Side-chain preferences of a minibinder against a YCII-related protein

A surface that mixes nonpolar side chains, exposed backbone and acidic loops poses a chemical problem: a binder must shed water over the greasy parts without leaving polar groups unpaired. Here that surface belongs to a YCII-related domain-containing protein from Actinomycetes, and the binder has 64 residues and three helices. All structures and binding effects are model predictions, and experiments might show otherwise.

Target sequence: MAKYMLIIRTIDDVPSASETVDLDQLLDEVGRFNDALIRAGVLLAAEGLDPDPAESVVVDFTGDAPVVVDGLYGRSGSRFSGFYVLAVADRQEAVEWAKRMPRTKGAMIEIRRVTTLDEVAQVAGDNRWIAEERAWRESTGQL

Starting binder: GRSPAYRELMRQLRFFLAFGASGLSSDDLRELRRAARRAAASDDAEERARLYDLMRRLFRKSQQ

The two are predicted to dock like this:
Amino acid sequence: MAKYMLIIRTIDDVPSASETVDLDQLLDEVGRFNDALIRAGVLLAAEGLDPDPAESVVVDFTGDAPVVVDGLYGRSGSRFSGFYVLAVADRQEAVEWAKRMPRTKGAMIEIRRVTTLDEVAQVAGDNRWIAEERAWRESTGQL
Amino acid sequence: GRSPAYRELMRQLRFFLAFGASGLSSDDLRELRRAARRAAASDDAEERARLYDLMRRLFRKSQQ
């Protein structure tokens, strides 16, 4: 099994969709999708993110010292609005789940594989800090 | 605790924010937050209905 993050992105200034979905329909479709993930046993986490720039900050390390900048990261016409983390067999299964998500204007799903501690250990070697993180993940069920 | 109707409304708000809040202005989001705070403070059917109706209007706006 591998973990994949499904990242909900919304793009400004896209053409109108061919079909109109009202809020009641959207909420029903999201609920059905989430229930399907739960029943299949693949859902590890899901959250919506607050879109209000006033609730966001960026800590910028690109200069000589950290700088705190109010607002959302990356205002280049794309917004990270929510995510799922799924435990699935492979990338293709993650893609098939993502195709079942509700359609809204400008929505895109970016699918990223979550790296494993074993992959990190292959690069850095097993050490005390990796062993401690592995123990924490086992004790919290976050493997 | 909170009523089942309130918990369902908050679940719906979460879905709306993740999938349906594209293109909303800061003023729209402030209005939404104020309505959510009123629904949280009173948890009566009228305030819950106002929040849901606001979500419906804002979703329609976001999809145009």

Each round mutates the best design so far, and its mutations carry forward only if they improve on it.

Round 1 makes F19H in helix 1, and predicted binding is about unchanged. Phenylalanine lies among target I8, L26, V30, Y84, M101 and P102, with its backbone hydrogen-bonded to T104. Histidine loses only P102 and adds a hydrogen bond to Y84, suggesting that a more polar flat ring also fits this pocket. F19 stays.

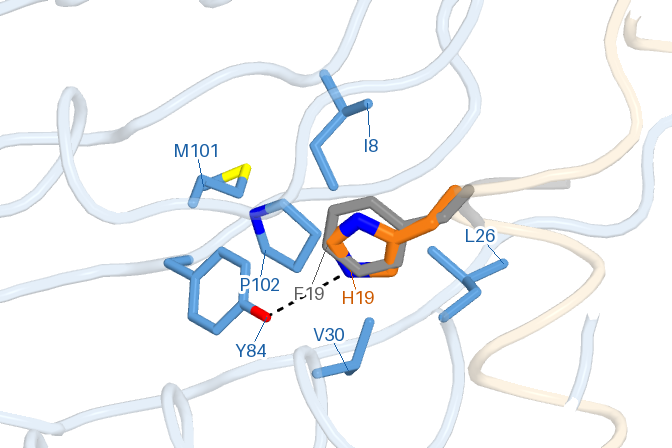
F19H among target I8, V30 and Y84, with the old side chain gray, the new one orange and target residues blue. Only one of the repeated predictions is pictured each time, with dashes for its possible hydrogen bonds; some don't hold up in repeat predictions, and the text doesn't count them.

Round 2 combines the loop mutations S22Y and G23L with R33Y in helix 2, giving a much poorer predicted binder. Beforehand, the serine rests on target T10, the glycine grazes D12, and the arginine forms salt bridges with D50 and D52. The variant cannot be placed reliably; loop crowding and lost charge are both plausible causes.

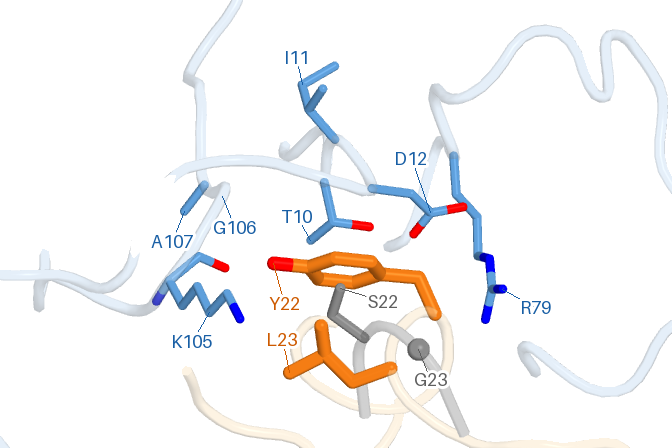
S22Y and G23L, overlaid on the earlier pose, near target T10, D12 and R79.

In round 3, the calculation disfavors Q12Y in helix 1. Both side chains lie against target L27, so the ring finds no new partner. Elsewhere, binder R33 gains a salt bridge to target E55, while binder A18 loses its backbone hydrogen bond to target S81, which may be the greater effect.

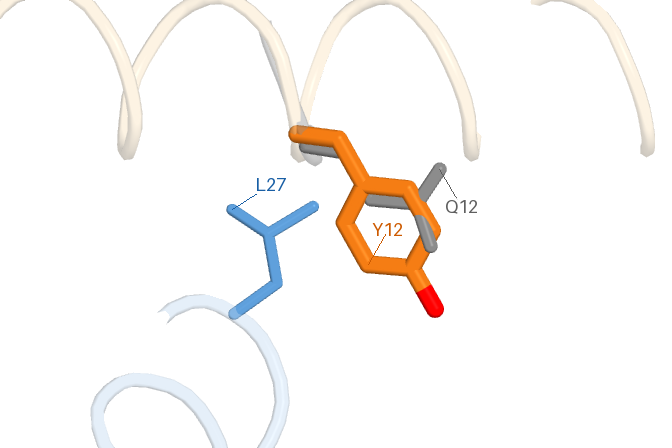
Q12Y beside target L27.

Round 4 pairs A21I in the loop with Y52S in helix 3 and is strongly disfavored by the calculation. The alanine only brushes target P51, whereas the tyrosine covers target L23 and L27 and hydrogen-bonds to D24. No dependable pose emerges. Serine is probably too short to replace the ring, although the bulkier isoleucine may contribute.

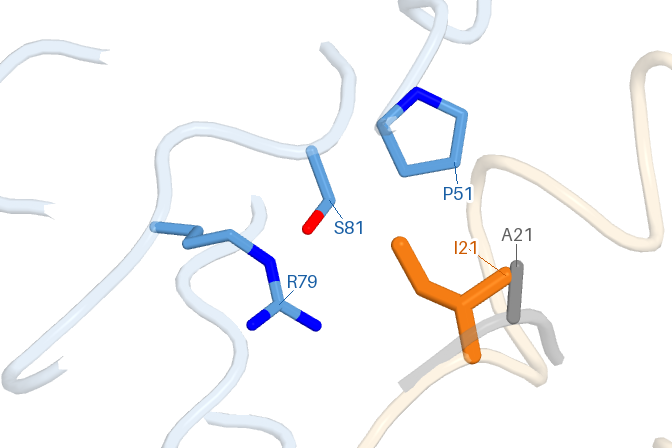
A21I near target P51, R79 and S81.

Round 5 introduces L17Y in helix 1 and F59Y in helix 3, yielding a better predicted binder. Where leucine meets only target P51, tyrosine extends along G48, L49, D50 and P51, a stretch that may suit a broad ring. Binder Y59 keeps the packing against target V21, D22, L23, L26 and T104 and adds a hydrogen bond to the T20 backbone. Either mutation could account for the gain, and both carry forward.

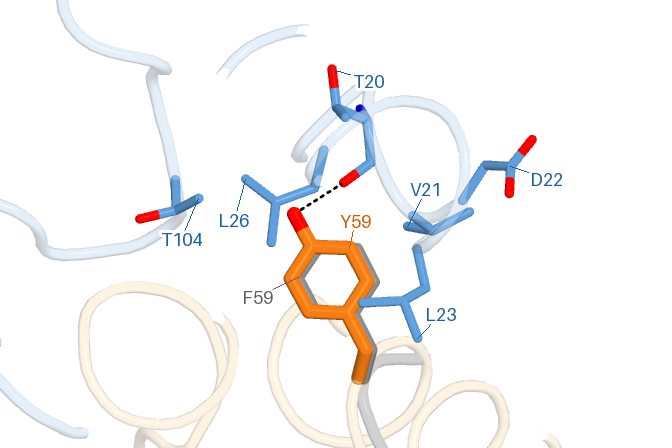
F59Y with target T20, V21, L23 and L26.

F15D, in helix 1, is favored by the calculation in round 6. Aspartate retains the contact with target V30 and adds a hydrogen bond to N34, whose amide is a natural partner for a carboxylate. Nearby, binder F16 gains target L23, and binder F19 trades target P102 and its T104 hydrogen bond for packing with Y84 and T104. Binder R14 also loses a salt bridge to target E47, so the benefit probably reflects a balance of changes. D15 is kept.

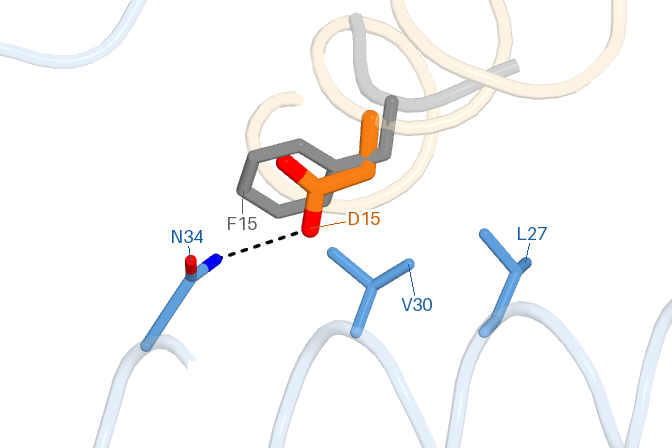
F15D with target L27, V30 and N34.

Round 7 tests F19Q, a far poorer predicted binder. The ring had been nestled against target I8, L26, V30, Y84 and T104; with glutamine, the binder's placement is uncertain. Since histidine is tolerated in round 1, losing the ring seems a likelier cause than polarity alone.

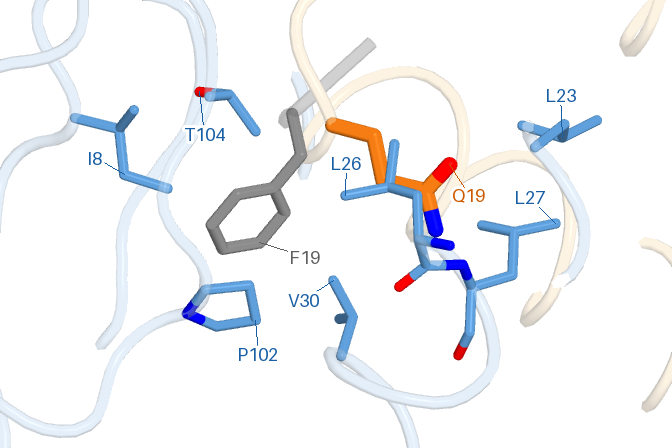
F19Q, overlaid on the earlier pose, among target I8, L26, V30 and T104.

In round 8, A18N in helix 1 and Q63S in helix 3 are together heavily disfavored by the calculation. Alanine's backbone hydrogen bond to target S81 gives way to asparagine contacts with target I8 and the E47 backbone. The serine reaches target V21, where glutamine had no regular partner. However, binder Y17 loses target L49 and binder M55 loses target L23, so the new contacts may come at the cost of the overall fit.

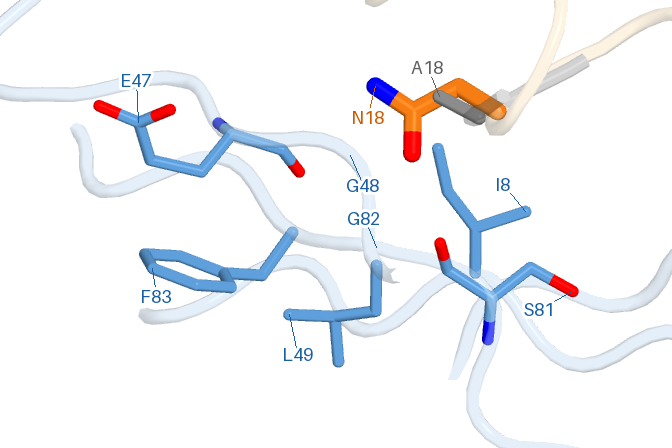
A18N near target I8, E47 and S81.

Round 9 reverses a charge with R33E and produces a much poorer predicted binder. Arginine forms salt bridges with target D50, D52 and E55, while the glutamate variant has no trustworthy pose. Repulsion from this acidic loop is the likely reason.

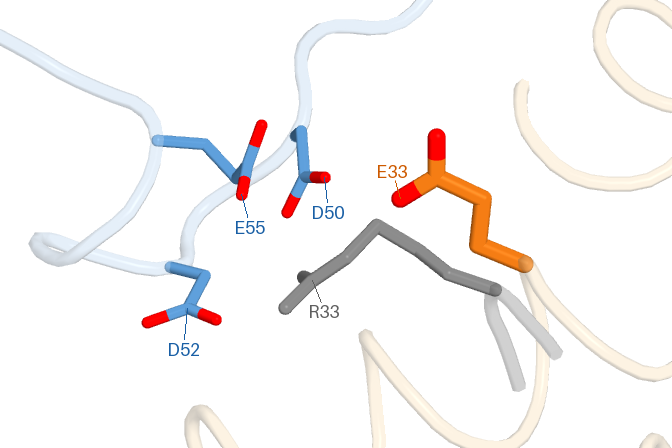
R33E, overlaid on the earlier pose, facing target D50, D52 and E55.

Round 10 joins F19D to L29V in helix 2, and the calculation strongly disfavors the pair. Phenylalanine had filled the pocket around target I8, L26 and V30, and leucine had leaned on target P51 and D52. The new contacts cannot be assigned with confidence. Burying a carboxylate is probably costly, though the valine's share is unknown.

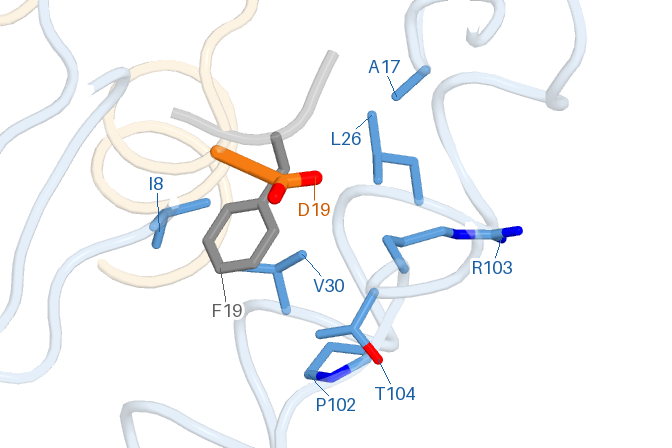
F19D among target I8, L26, V30 and P102.

With Y17Q, round 11 gives a far poorer predicted binder. Glutamine still reaches target G48, L49 and P51 but leaves D50. Binder S26 also loses a hydrogen bond to target D52, and binder M55 parts from target L23. A narrow, flexible side chain apparently cannot stand in for the ring's flat face.

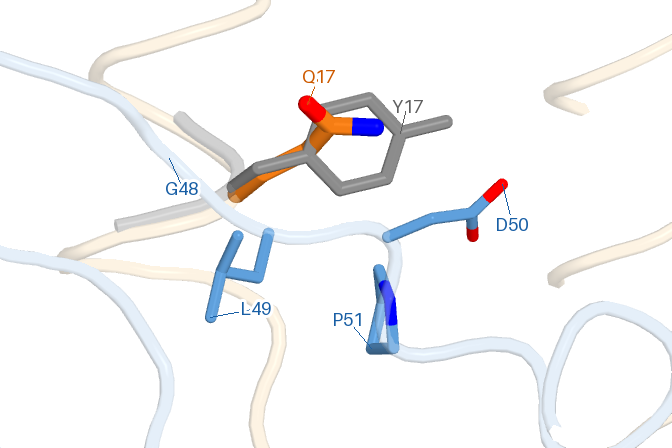
Y17Q along target G48, L49, D50 and P51.

Round 12 brings L29K and R33H, which the calculation disfavors by a wide margin. Leucine's packing with target P51 and D52 and arginine's salt bridges give way to an unresolved pose. Histidine is shorter than arginine and mostly uncharged, and a lysine one turn away seems unable to compensate, or may itself do harm.

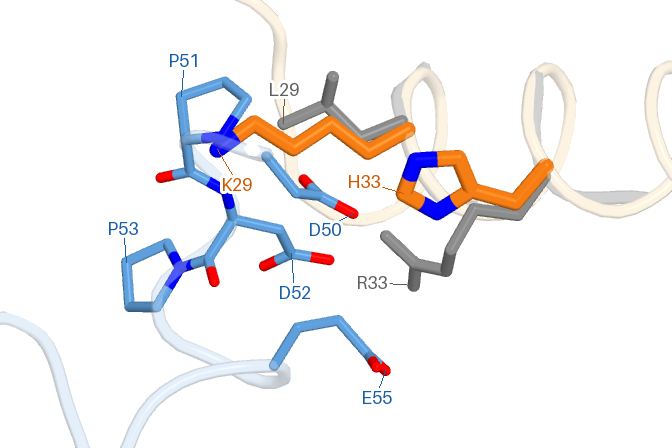
R33H and L29K, overlaid on the earlier pose, near target D50, P51, D52 and E55.

Round 13 combines S22A in the loop with L29A and R37E in helix 2, and the result is a better predicted binder. Binder A22 stays against target T10 and gains a backbone hydrogen bond to R79. Binder A29 still meets target P51 and D52, while position 37 has no lasting contact before or after. Binder S26 exchanges its hydrogen bond to target D52 for packing with P53, binder F19 regains target P102, and binder R33 loses its salt bridge to target D50. Smaller side chains may let this region settle differently, but no mutation is isolated. All three carry forward.

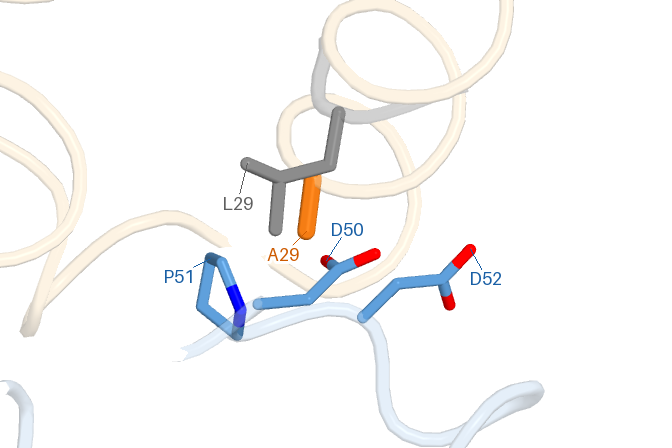
L29A beside target D50, P51 and D52.

In round 14, Q12A with Y52R makes a poorer predicted binder. Alanine scarcely reaches target L27, on which glutamine had rested. Arginine only skims target L23, D24 and L27, giving up tyrosine's packing and its hydrogen bond to D24. Binder D15 also loses its bond to target N34. Thinner coverage of this target helix probably explains the decline.

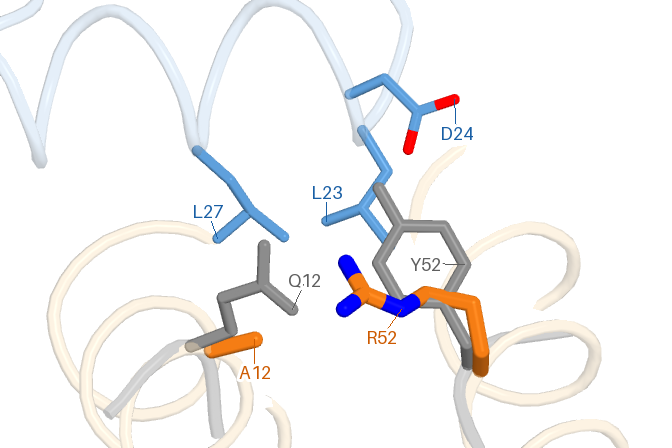
Y52R and Q12A with target L23, D24 and L27.

A22I is sharply disfavored by the calculation in round 15. The contacts with target T10 and R79 disappear, and the binder adopts a different pose with isoleucine against target G31. The original site may lack room for a branched side chain.

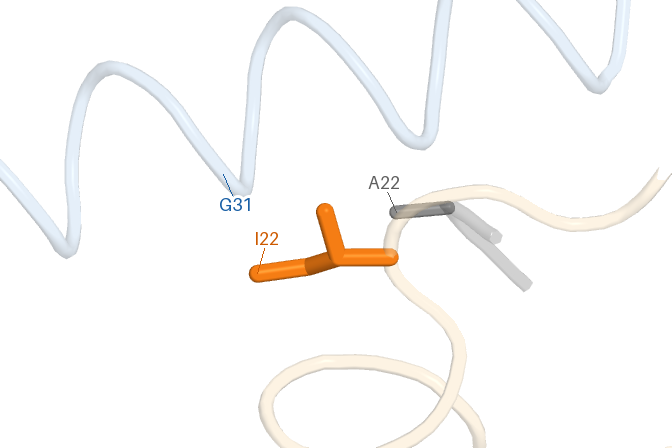
A22I near target G31, with the earlier binder overlaid on the variant's pose.

Round 16 makes Y17F and R33Y, a much poorer predicted binder. The original tyrosine spans target G48 to P51 and the arginine pairs with target D52 and E55, but the variant has no reliable placement. Because phenylalanine preserves the ring, the lost charge is the likelier cause, although the missing hydroxyl could matter.

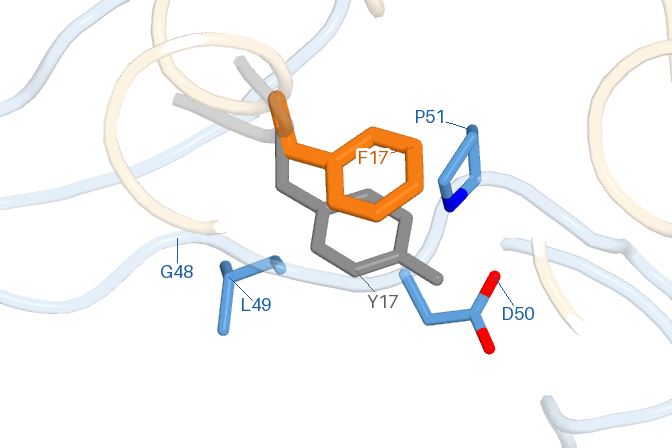
Y17F, overlaid on the earlier pose, along target G48, L49, D50 and P51.

Round 17 introduces A22K and, in helix 3, R56K; the calculation strongly disfavors them. Binder K22 leaves target T10 and R79 to touch D12 and hydrogen-bond to the backbone of I11 and V14. Binder K56 keeps target L23 but loses arginine's salt bridge to D24. Conserving a charge thus need not conserve its pairing, and the new hydrogen bonds apparently do not offset the losses.

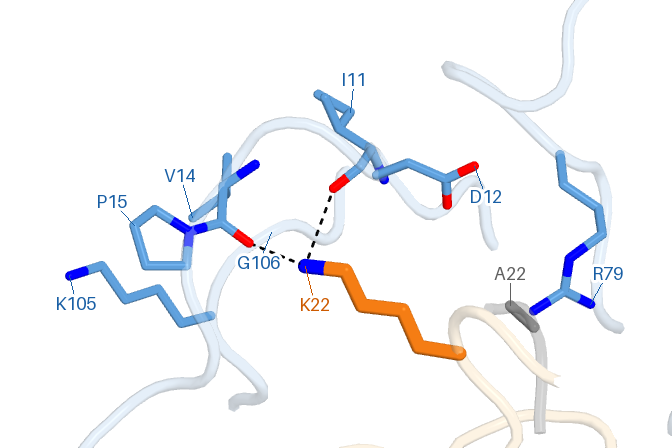
A22K with target I11, D12, V14 and R79.

In round 18, F19I, R56V and Y59M yield a far poorer predicted binder. They remove the pocket-filling ring, the salt bridge to target D24 and the ring lying across target V21, D22, L23 and L26. No convincing pose remains, suggesting that nonpolar character alone cannot replace this combination of shape and charge.

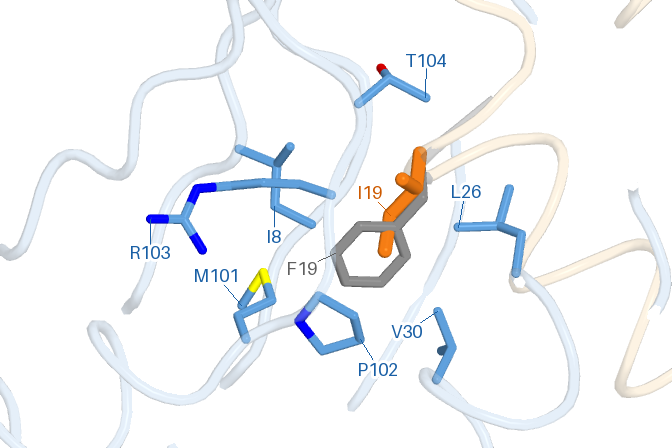
F19I among target I8, L26, V30 and M101.

The best design overall comes from round 13. It carries F15D, L17Y, S22A, L29A, R37E and F59Y, has a confidently modelled interface, and is a far better predicted binder than the start.

Final binder: GRSPAYRELMRQLRDFYAFGAAGLSSDDARELRRAAERAAASDDAEERARLYDLMRRLYRKSQQ

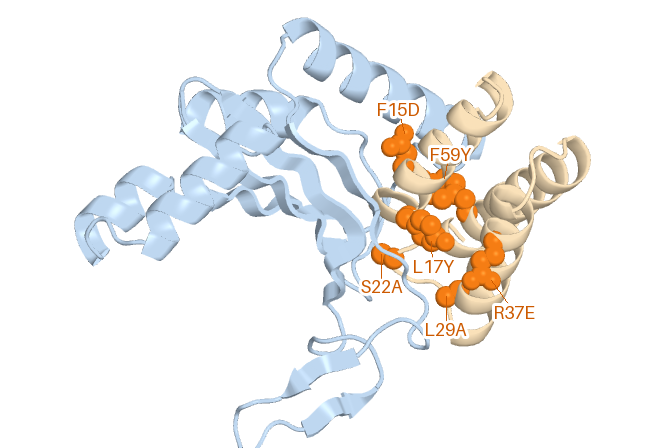
The final complex, with the target pale blue, the binder pale orange and side chains that differ from the start as orange spheres.

The predictions favor an interface built on aromatic rings: binder F19 in the pocket around target I8, L26 and V30, binder Y17 along target G48 to P51, and binder Y52 and Y59 around target L23. Polar partners complete it, with binder R33 facing target D52 and E55, binder R56 paired with target D24, and binder D15 bonded to target N34. Small residues appear to suit binder positions 18, 22 and 29, the first two making backbone hydrogen bonds to target S81 and R79. Support for positions 18, 29, 52, 56 and 59 comes only from combined mutations. The predictions weigh most clearly against removing the ring at binder position 17 or 19, adding bulk at 22, and placing a negative charge at 33.